# Tuning an antibody against alanine aminotransferase

The target is alanine aminotransferase from Mesangiospermae.

Target sequence: MVCSKGVLESLRRRARIMTDGFNSCRNVVCNFTEGAMYSFPQIRLPPKAIEAAKSAGKVADVFYCLKLLEATGISTVPGSGFGQKEGVFHLRTTILPAEEDMPAIMESFKKFNDEFMEQYEDHKGYSRM

Starting antibody Fv, with heavy (H:) and light (L:) chains each numbered sequentially: VH: EVQLLESGGDLIQPGGSLRLSCAASGVTVRRNNMSWVRQAPGKGLEWVSIIRVNGVTVYADSVKGRFTISRDNSKNTLYLQMHSLRAEDTAVYYCARATMTFAMDVWGKGTTVTVSS VL: DIVMTQSPSFLSASVGDRVTITCRASQGISKLLAWYQQKPGKAPKLLIQAASKLQSGVPSRFSGSGSGTEFTLTISSLQPEDFATYYCQQGLELPLTFGQGTKVEIK

Co-folded model of the target and the binder:
Amino acid sequence: MVCSKGVLESLRRRARIMTDGFNSCRNVVCNFTEGAMYSFPQIRLPPKAIEAAKSAGKVADVFYCLKLLEATGISTVPGSGFGQKEGVFHLRTTILPAEEDMPAIMESFKKFNDEFMEQYEDHKGYSRM
Amino acid sequence: EVQLLESGGDLIQPGGSLRLSCAASGVTVRRNNMSWVRQAPGKGLEWVSIIRVNGVTVYADSVKGRFTISRDNSKNTLYLQMHSLRAEDTAVYYCARATMTFAMDVWGKGTTVTVSS
Amino acid sequence: DIVMTQSPSFLSASVGDRVTITCRASQGISKLLAWYQQKPGKAPKLLIQAASKLQSGVPSRFSGSGSGTEFTLTISSLQPEDFATYYCQQGLELPLTFGQGTKVEIK
Repeated sequence: MVCSKGVLESLRRRARIMTDGFNSCRNVVCNFTEGAMYSFPQIRLPPKAIEAAKSAGKVADVFYCLKLLEATGISTVPGSGFGQKEGVFHLRTTILPAEEDMPAIMESFKKFNDEFMEQYEDHKGYSRM
Repeated sequence: EVQLLESGGDLIQPGGSLRLSCAASGVTVRRNNMSWVRQAPGKGLEWVSIIRVNGVTVYADSVKGRFTISRDNSKNTLYLQMHSLRAEDTAVYYCARATMTFAMDVWGKGTTVTVSS
Repeated sequence: DIVMTQSPSFLSASVGDRVTITCRASQGISKLLAWYQQKPGKAPKLLIQAASKLQSGVPSRFSGSGSGTEFTLTISSLQPEDFATYYCQQGLELPLTFGQGTKVEIK
């Protein structure tokens, strides 16, 4: 068995499935980076979600990640990194799941994310890609 | 009750332009990956283009630079703008919704484009 | 590009027969394989996604299996409405690619 080559091929397939899953979600953009073991999606939060985070005494990316964990059991690391725009942050996955589990995990993420965005999006339907 | 209905197919000369439309109901084009797939007479299926939920577009090499996929969220409509049409673009063009793993789970009825002198 | 090759290209069968169609990918695609049915003059219909996940409303006589590079679609007992052309399609990477099709005709 050529473990390093076969493992790298599996990791690339997992990264592609994950990247395509994120790019199927509202207000989420993820660039595929060849050779990376983790995805680093950029998530844009609606103003009402930022307000809810402030009311809860939390930074917006932390608020999102806690809601994600609560709803799905998916554990992530909030980027808390440098954001150029209000309400835009990066999320880092902490563990890449097994290849066979990736589609189901990404489906769970999409369900949470799109419901979250719907809950907090402006009543007038304002939305950005 | 999800429905996709294509229109705009026509007979046109080589080098011409057409815009195909896909009116959607029961599904929101802005919230889904949307794709065009074509089928030449008597041939198999060929993927043409996709627009992702986040607006990223990708094209088959055979149409790159000539075709543009777009959507109008206010009209819940997907478009395929075609330029510099060639005889080999002759096909039935299907609008489809793609899942996050790129299975086409909803299809329109298709619209026929014929490129002939 | 990932080339998808179906086998056989043409199949003649009787009602009640067990039918197996094979699809081979030129490189590993995990389980990201879809199967479609297309009848003359109609749009394709998704039967199976993710190699084995049967779509809602598709009869249980249809089943799919496989992973990596080798996949099969099985119809356990062929019915009159199953005479059609069947396509496989990989969903791992763009460009999305289809097999050349398998036409199932009445014997």

All structures and changes in binding described here come from computation, not measurement.

## 1. H:Val53Met

Q: What does a longer side chain do at H:53, in CDR-H2?

A: H:Val53Met is predicted to be strongly deleterious. Valine rests against target residues Ser24, Cys25 and Arg26 (target residues carry no prefix), where a helix gives way to a loop. The variant yields no reliable pose, so crowding by methionine is only a guess.

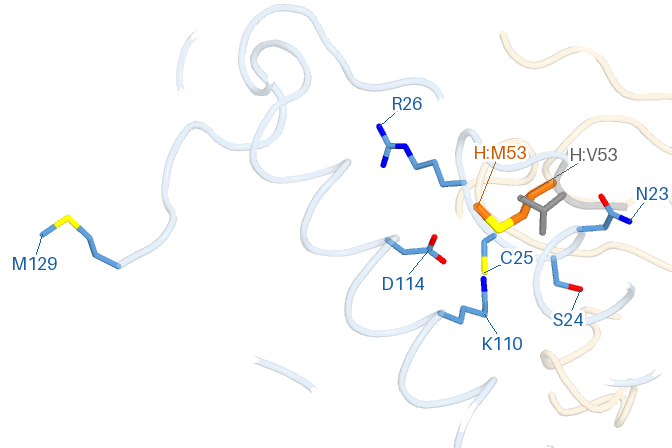
H:Val53Met near Ser24, Cys25 and Arg26, with the old side chain gray, the new one orange and target residues blue. Only one of the repeated predictions is pictured each time, with dashes for its possible hydrogen bonds; the text follows the consensus of the predictions, so the two can differ.

## 2. H:Arg31Asn and L:Leu92Gln

Q: How do amides fare in CDR-H1 and CDR-L3?

A: Together, H:Arg31Asn and L:Leu92Gln are expected to reduce affinity. H:Arg31 forms a salt bridge with Glu118 but lies near the like-charged Arg26. Asparagine gives up the bridge and hydrogen-bonds to Arg26 and, through its backbone, Lys110. Glutamine keeps leucine's contact with Arg13 and adds a hydrogen bond to that residue's backbone. The new bonds apparently fall short, though neither mutation can be blamed individually.

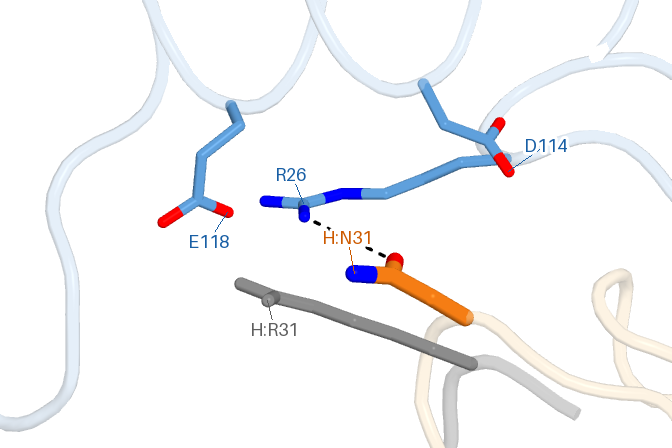
H:Arg31Asn with Arg26, Asp114 and Glu118.

## 3. H:Arg52Gln

Q: What happens when CDR-H2 trades a charge for an amide?

A: H:Arg52Gln is predicted to be beneficial and becomes the running best. Arginine's salt bridge with the helical Asp20 is replaced by a hydrogen bond to that residue's backbone, while contact with Asn23 persists. Nearby, H:Asn54 gains a backbone-to-backbone hydrogen bond with Asn23. Glutamine may let the loop settle more comfortably against the helix.

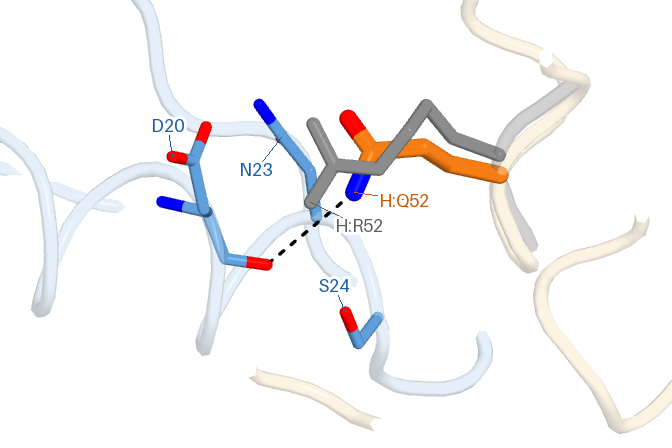
H:Arg52Gln beside Asp20, Asn23 and Ser24.

## 4. H:Gln52Tyr and H:Met100Leu

Q: How does an aromatic at H:52 combine with leucine in CDR-H3?

A: The pair H:Gln52Tyr and H:Met100Leu is expected to enhance affinity, and both are carried forward. Tyrosine hydrogen-bonds to Asp20 and lies against both Asp20 and Asn23, offering a polar tip and a broad face. Leucine retains methionine's contacts with Glu107 and Lys110 but loses Gly21, Ser24 and Met106. The ring is a plausible source of the gain, but the two effects cannot be separated.

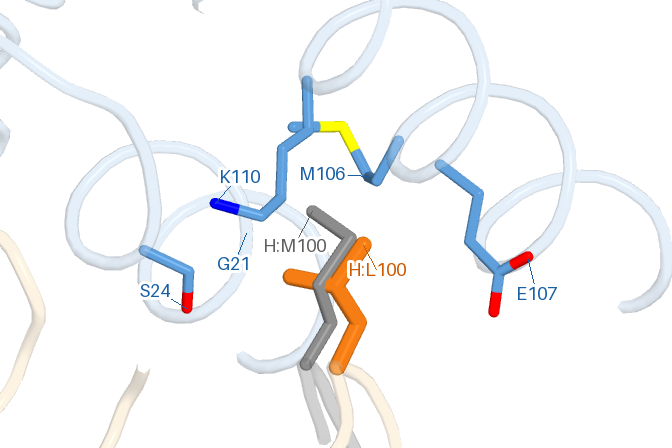
H:Met100Leu among Gly21, Ser24, Met106, Glu107 and Lys110.

## 5. H:Arg30Asn and H:Asn54Tyr

Q: What follows from changing two residues near the target's Arg26 loop?

A: A large drop in affinity is predicted for H:Arg30Asn with H:Asn54Tyr. In the running best, H:Arg30 merely sits near the like-charged Arg26, whereas H:Asn54 hydrogen-bonds to Asn23 and the backbone of Val28. The variant has no dependable pose. Replacing that compact amide with a ring seems the likelier cause, though it is not tested alone.

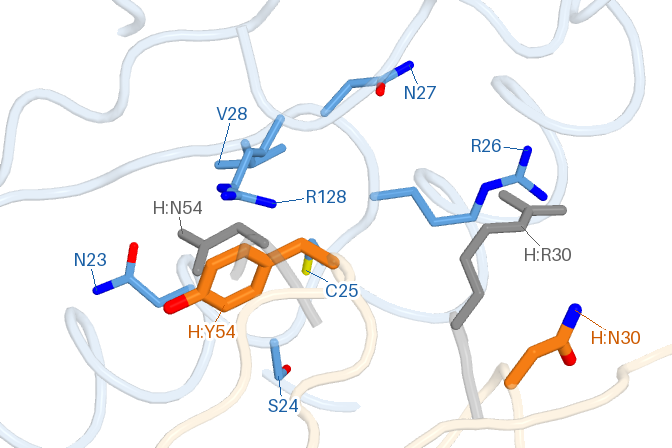
H:Asn54Tyr and H:Arg30Asn, with Asn23, Arg26 and Val28 among the target residues drawn.

## 6. H:Thr28Pro

Q: What does proline do in CDR-H1?

A: H:Thr28Pro is predicted to be neutral, leaving the running best in place. Threonine touches Met129, the target's last residue, while proline makes no lasting contact. Packing against a chain end, which is often mobile, probably counts for little.

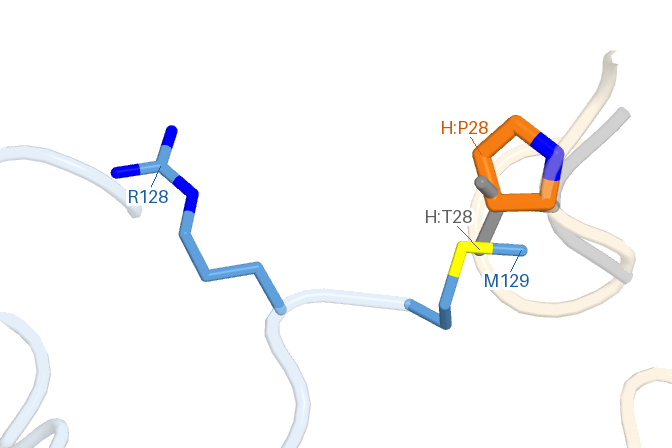
H:Thr28Pro near Arg128 and Met129.

## 7. H:Tyr52Glu

Q: How does an acid fare at H:52?

A: H:Tyr52Glu is expected to reduce affinity sharply. Tyrosine's hydrogen bond to Asp20 and packing on Asp20 and Asn23 give way to an uncertain pose. Repulsion between glutamate and Asp20 is a reasonable inference, especially since glutamine, similar in shape but uncharged, is accommodated here.

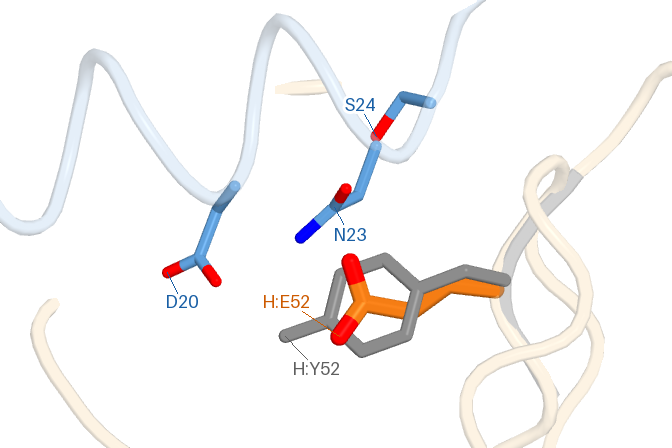
H:Tyr52Glu laid onto the earlier design's pose, beside Asp20, Asn23 and Ser24.

## 8. H:Phe102Leu

Q: Does the aromatic ring at H:102 in CDR-H3 matter?

A: The prediction for H:Phe102Leu is neutral, and it is not kept. Both residues lean on Asp20, suggesting that an aliphatic side chain covers this spot adequately. Elsewhere, H:Val53 gains a backbone hydrogen bond with Asn23 and H:Thr101 meets Pro103, while L:Leu92 loses touch with Ile17.

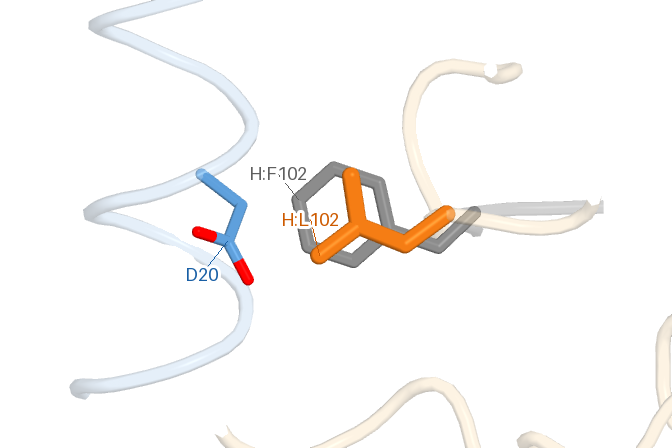
H:Phe102Leu next to Asp20.

## 9. H:Leu100Ile

Q: What does moving the side chain's branch do at H:100?

A: H:Leu100Ile is expected to leave affinity about the same, so leucine stays. Isoleucine adds Gly21, Ser24 and Met106 to leucine's contacts with Glu107 and Lys110, and H:Thr101 reaches Pro103. Touching more of these two helices does not translate into a predicted gain.

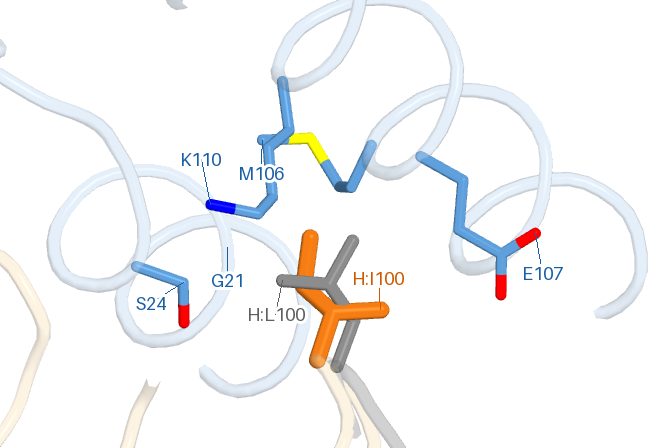
H:Leu100Ile with Gly21, Ser24, Met106, Glu107 and Lys110.

## 10. H:Asn33Trp

Q: How does tryptophan fare at H:33 in CDR-H1?

A: H:Asn33Trp is predicted to be severely deleterious. Asparagine sits against Ser24 and hydrogen-bonds to it, while the variant cannot be docked with confidence. The bulky indole probably disrupts a close fit between two small polar residues.

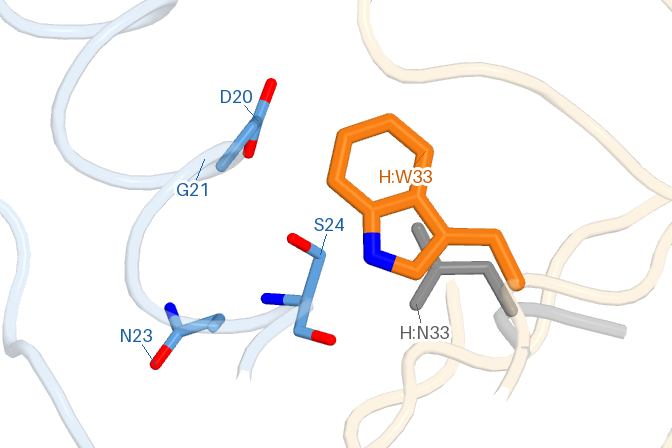
H:Asn33Trp near Asp20, Gly21, Asn23 and Ser24.

## 11. H:Tyr52Thr

Q: Can threonine's hydroxyl stand in for tyrosine's?

A: With H:Tyr52Thr, affinity is expected to fall steeply. No trustworthy pose emerges to replace tyrosine's hold on Asp20 and Asn23. Arginine, glutamine and tyrosine all reach both residues, so threonine may simply be too short.

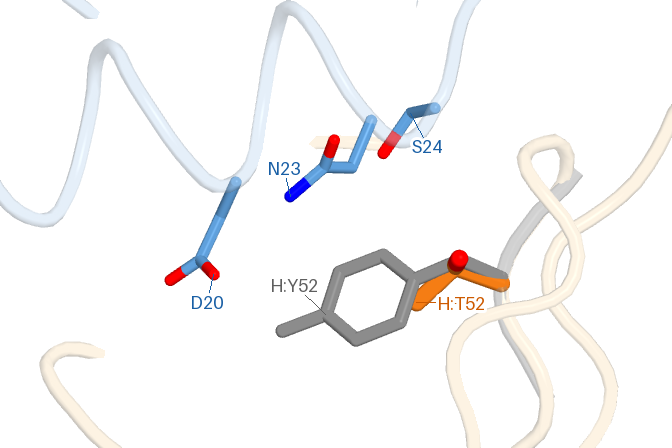
H:Tyr52Thr laid onto the earlier design's pose, with Asp20, Asn23 and Ser24.

## 12. H:Arg30Ser and H:Leu100Phe

Q: What comes of shrinking H:30 while enlarging H:100?

A: H:Arg30Ser and H:Leu100Phe are jointly predicted to be neutral, and neither is retained. Serine removes the positive charge near Arg26 and makes no steady contact. Phenylalanine keeps Glu107, loses Lys110 and picks up Gly21, Pro103 and Met106. Both positions may be permissive, although opposing effects could be cancelling.

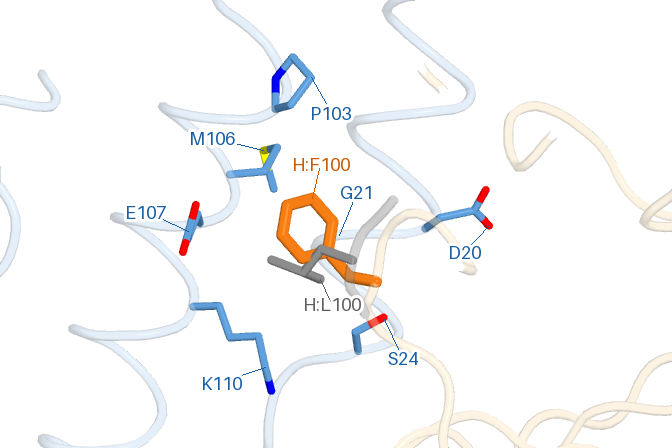
H:Leu100Phe among target residues including Gly21, Pro103, Met106 and Glu107.

## 13. H:Arg31Tyr

Q: What happens when a ring replaces the charge at H:31?

A: No appreciable change in affinity is predicted for H:Arg31Tyr, and arginine remains. Tyrosine forfeits the Glu118 salt bridge and a backbone hydrogen bond to Lys110, but it packs against Arg26 without the charge repulsion. These effects may balance, which suggests that losing the bridge is not enough to explain variant 2.

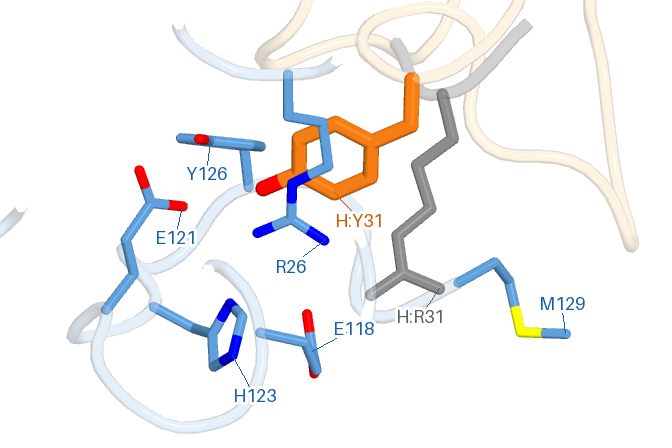
H:Arg31Tyr with target residues including Arg26, Glu118 and Tyr126.

## 14. H:Val53Met

Q: How does methionine at H:53 behave alongside H:Tyr52 and H:Leu100?

A: Here H:Val53Met is predicted to be deleterious, though less so than in the starting design. Methionine touches Ser24, Cys25 and Arg26 just as valine does, so the contacts do not explain the loss. Compact, branched valine may suit this turn better than a flexible chain.

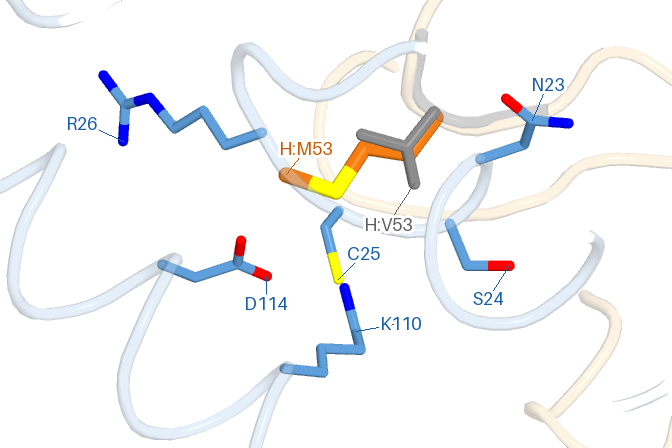
H:Val53Met beside Ser24, Cys25 and Arg26.

## 15. L:Leu32Gly

Q: What does removing a side chain from CDR-L1 do?

A: L:Leu32Gly is expected to reduce affinity greatly. Leucine makes a hydrophobic contact with the helical Ile17, whereas glycine holds no contact with the target. The pose shifts, and L:Ser30 loses its hydrogen bond to Glu99. Leucine thus appears to help position the light chain.

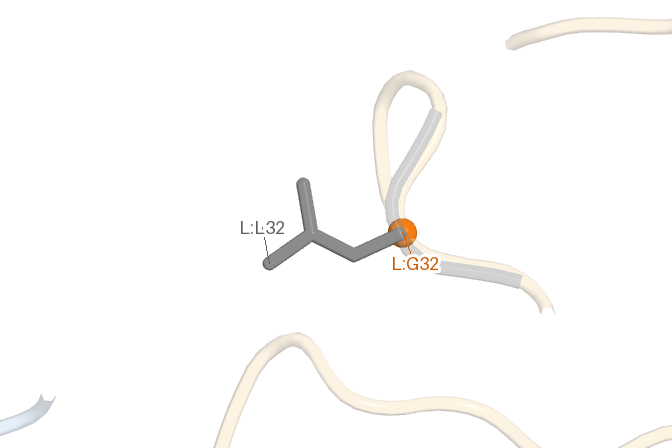
L:Leu32Gly with the old binder laid onto the new pose, and no target residue close enough to draw.

## What this target wants

The overall best is variant 4, which differs from the start by H:Arg52Tyr and H:Met100Leu. It is predicted to bind far better than the starting design, with a confidently modelled interface.

Final sequence: VH: EVQLLESGGDLIQPGGSLRLSCAASGVTVRRNNMSWVRQAPGKGLEWVSIIYVNGVTVYADSVKGRFTISRDNSKNTLYLQMHSLRAEDTAVYYCARATLTFAMDVWGKGTTVTVSS VL: DIVMTQSPSFLSASVGDRVTITCRASQGISKLLAWYQQKPGKAPKLLIQAASKLQSGVPSRFSGSGSGTEFTLTISSLQPEDFATYYCQQGLELPLTFGQGTKVEIK

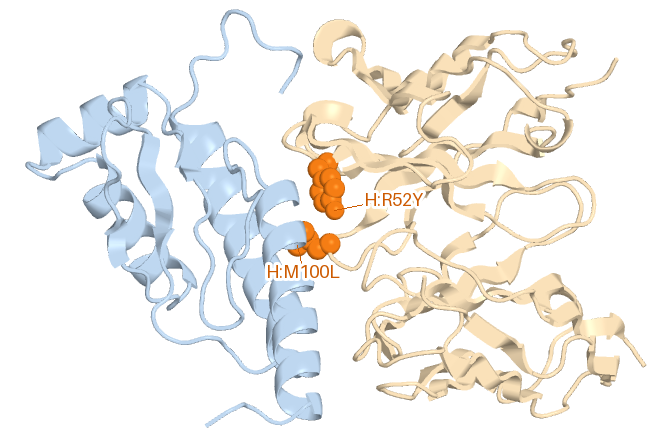
The whole final complex, with the target pale blue, the binder pale orange and side chains that differ from the start as orange spheres.

The predictions favor a close fit along the helix from Ile17 to Ser24 and the loop after it. At H:52 they favor an uncharged side chain long enough to reach Asp20 and Asn23, with tyrosine in the best design. Around it, they favor small polar H:Asn33 at Ser24, compact H:Val53 against Ser24 to Arg26, and hydrophobic L:Leu32 on Ile17. The hydrogen-bonding amide of H:Asn54 probably matters too, though that evidence comes from a double mutation.

Other positions look more forgiving. H:100 accepts several hydrophobic shapes, H:102 takes phenylalanine or leucine, and H:31 takes arginine or tyrosine. The contact at H:28 seems dispensable.

The predictions argue against an acid or a short side chain at H:52, added bulk at H:33, H:53 and probably H:54, and stripping the side chain from L:32.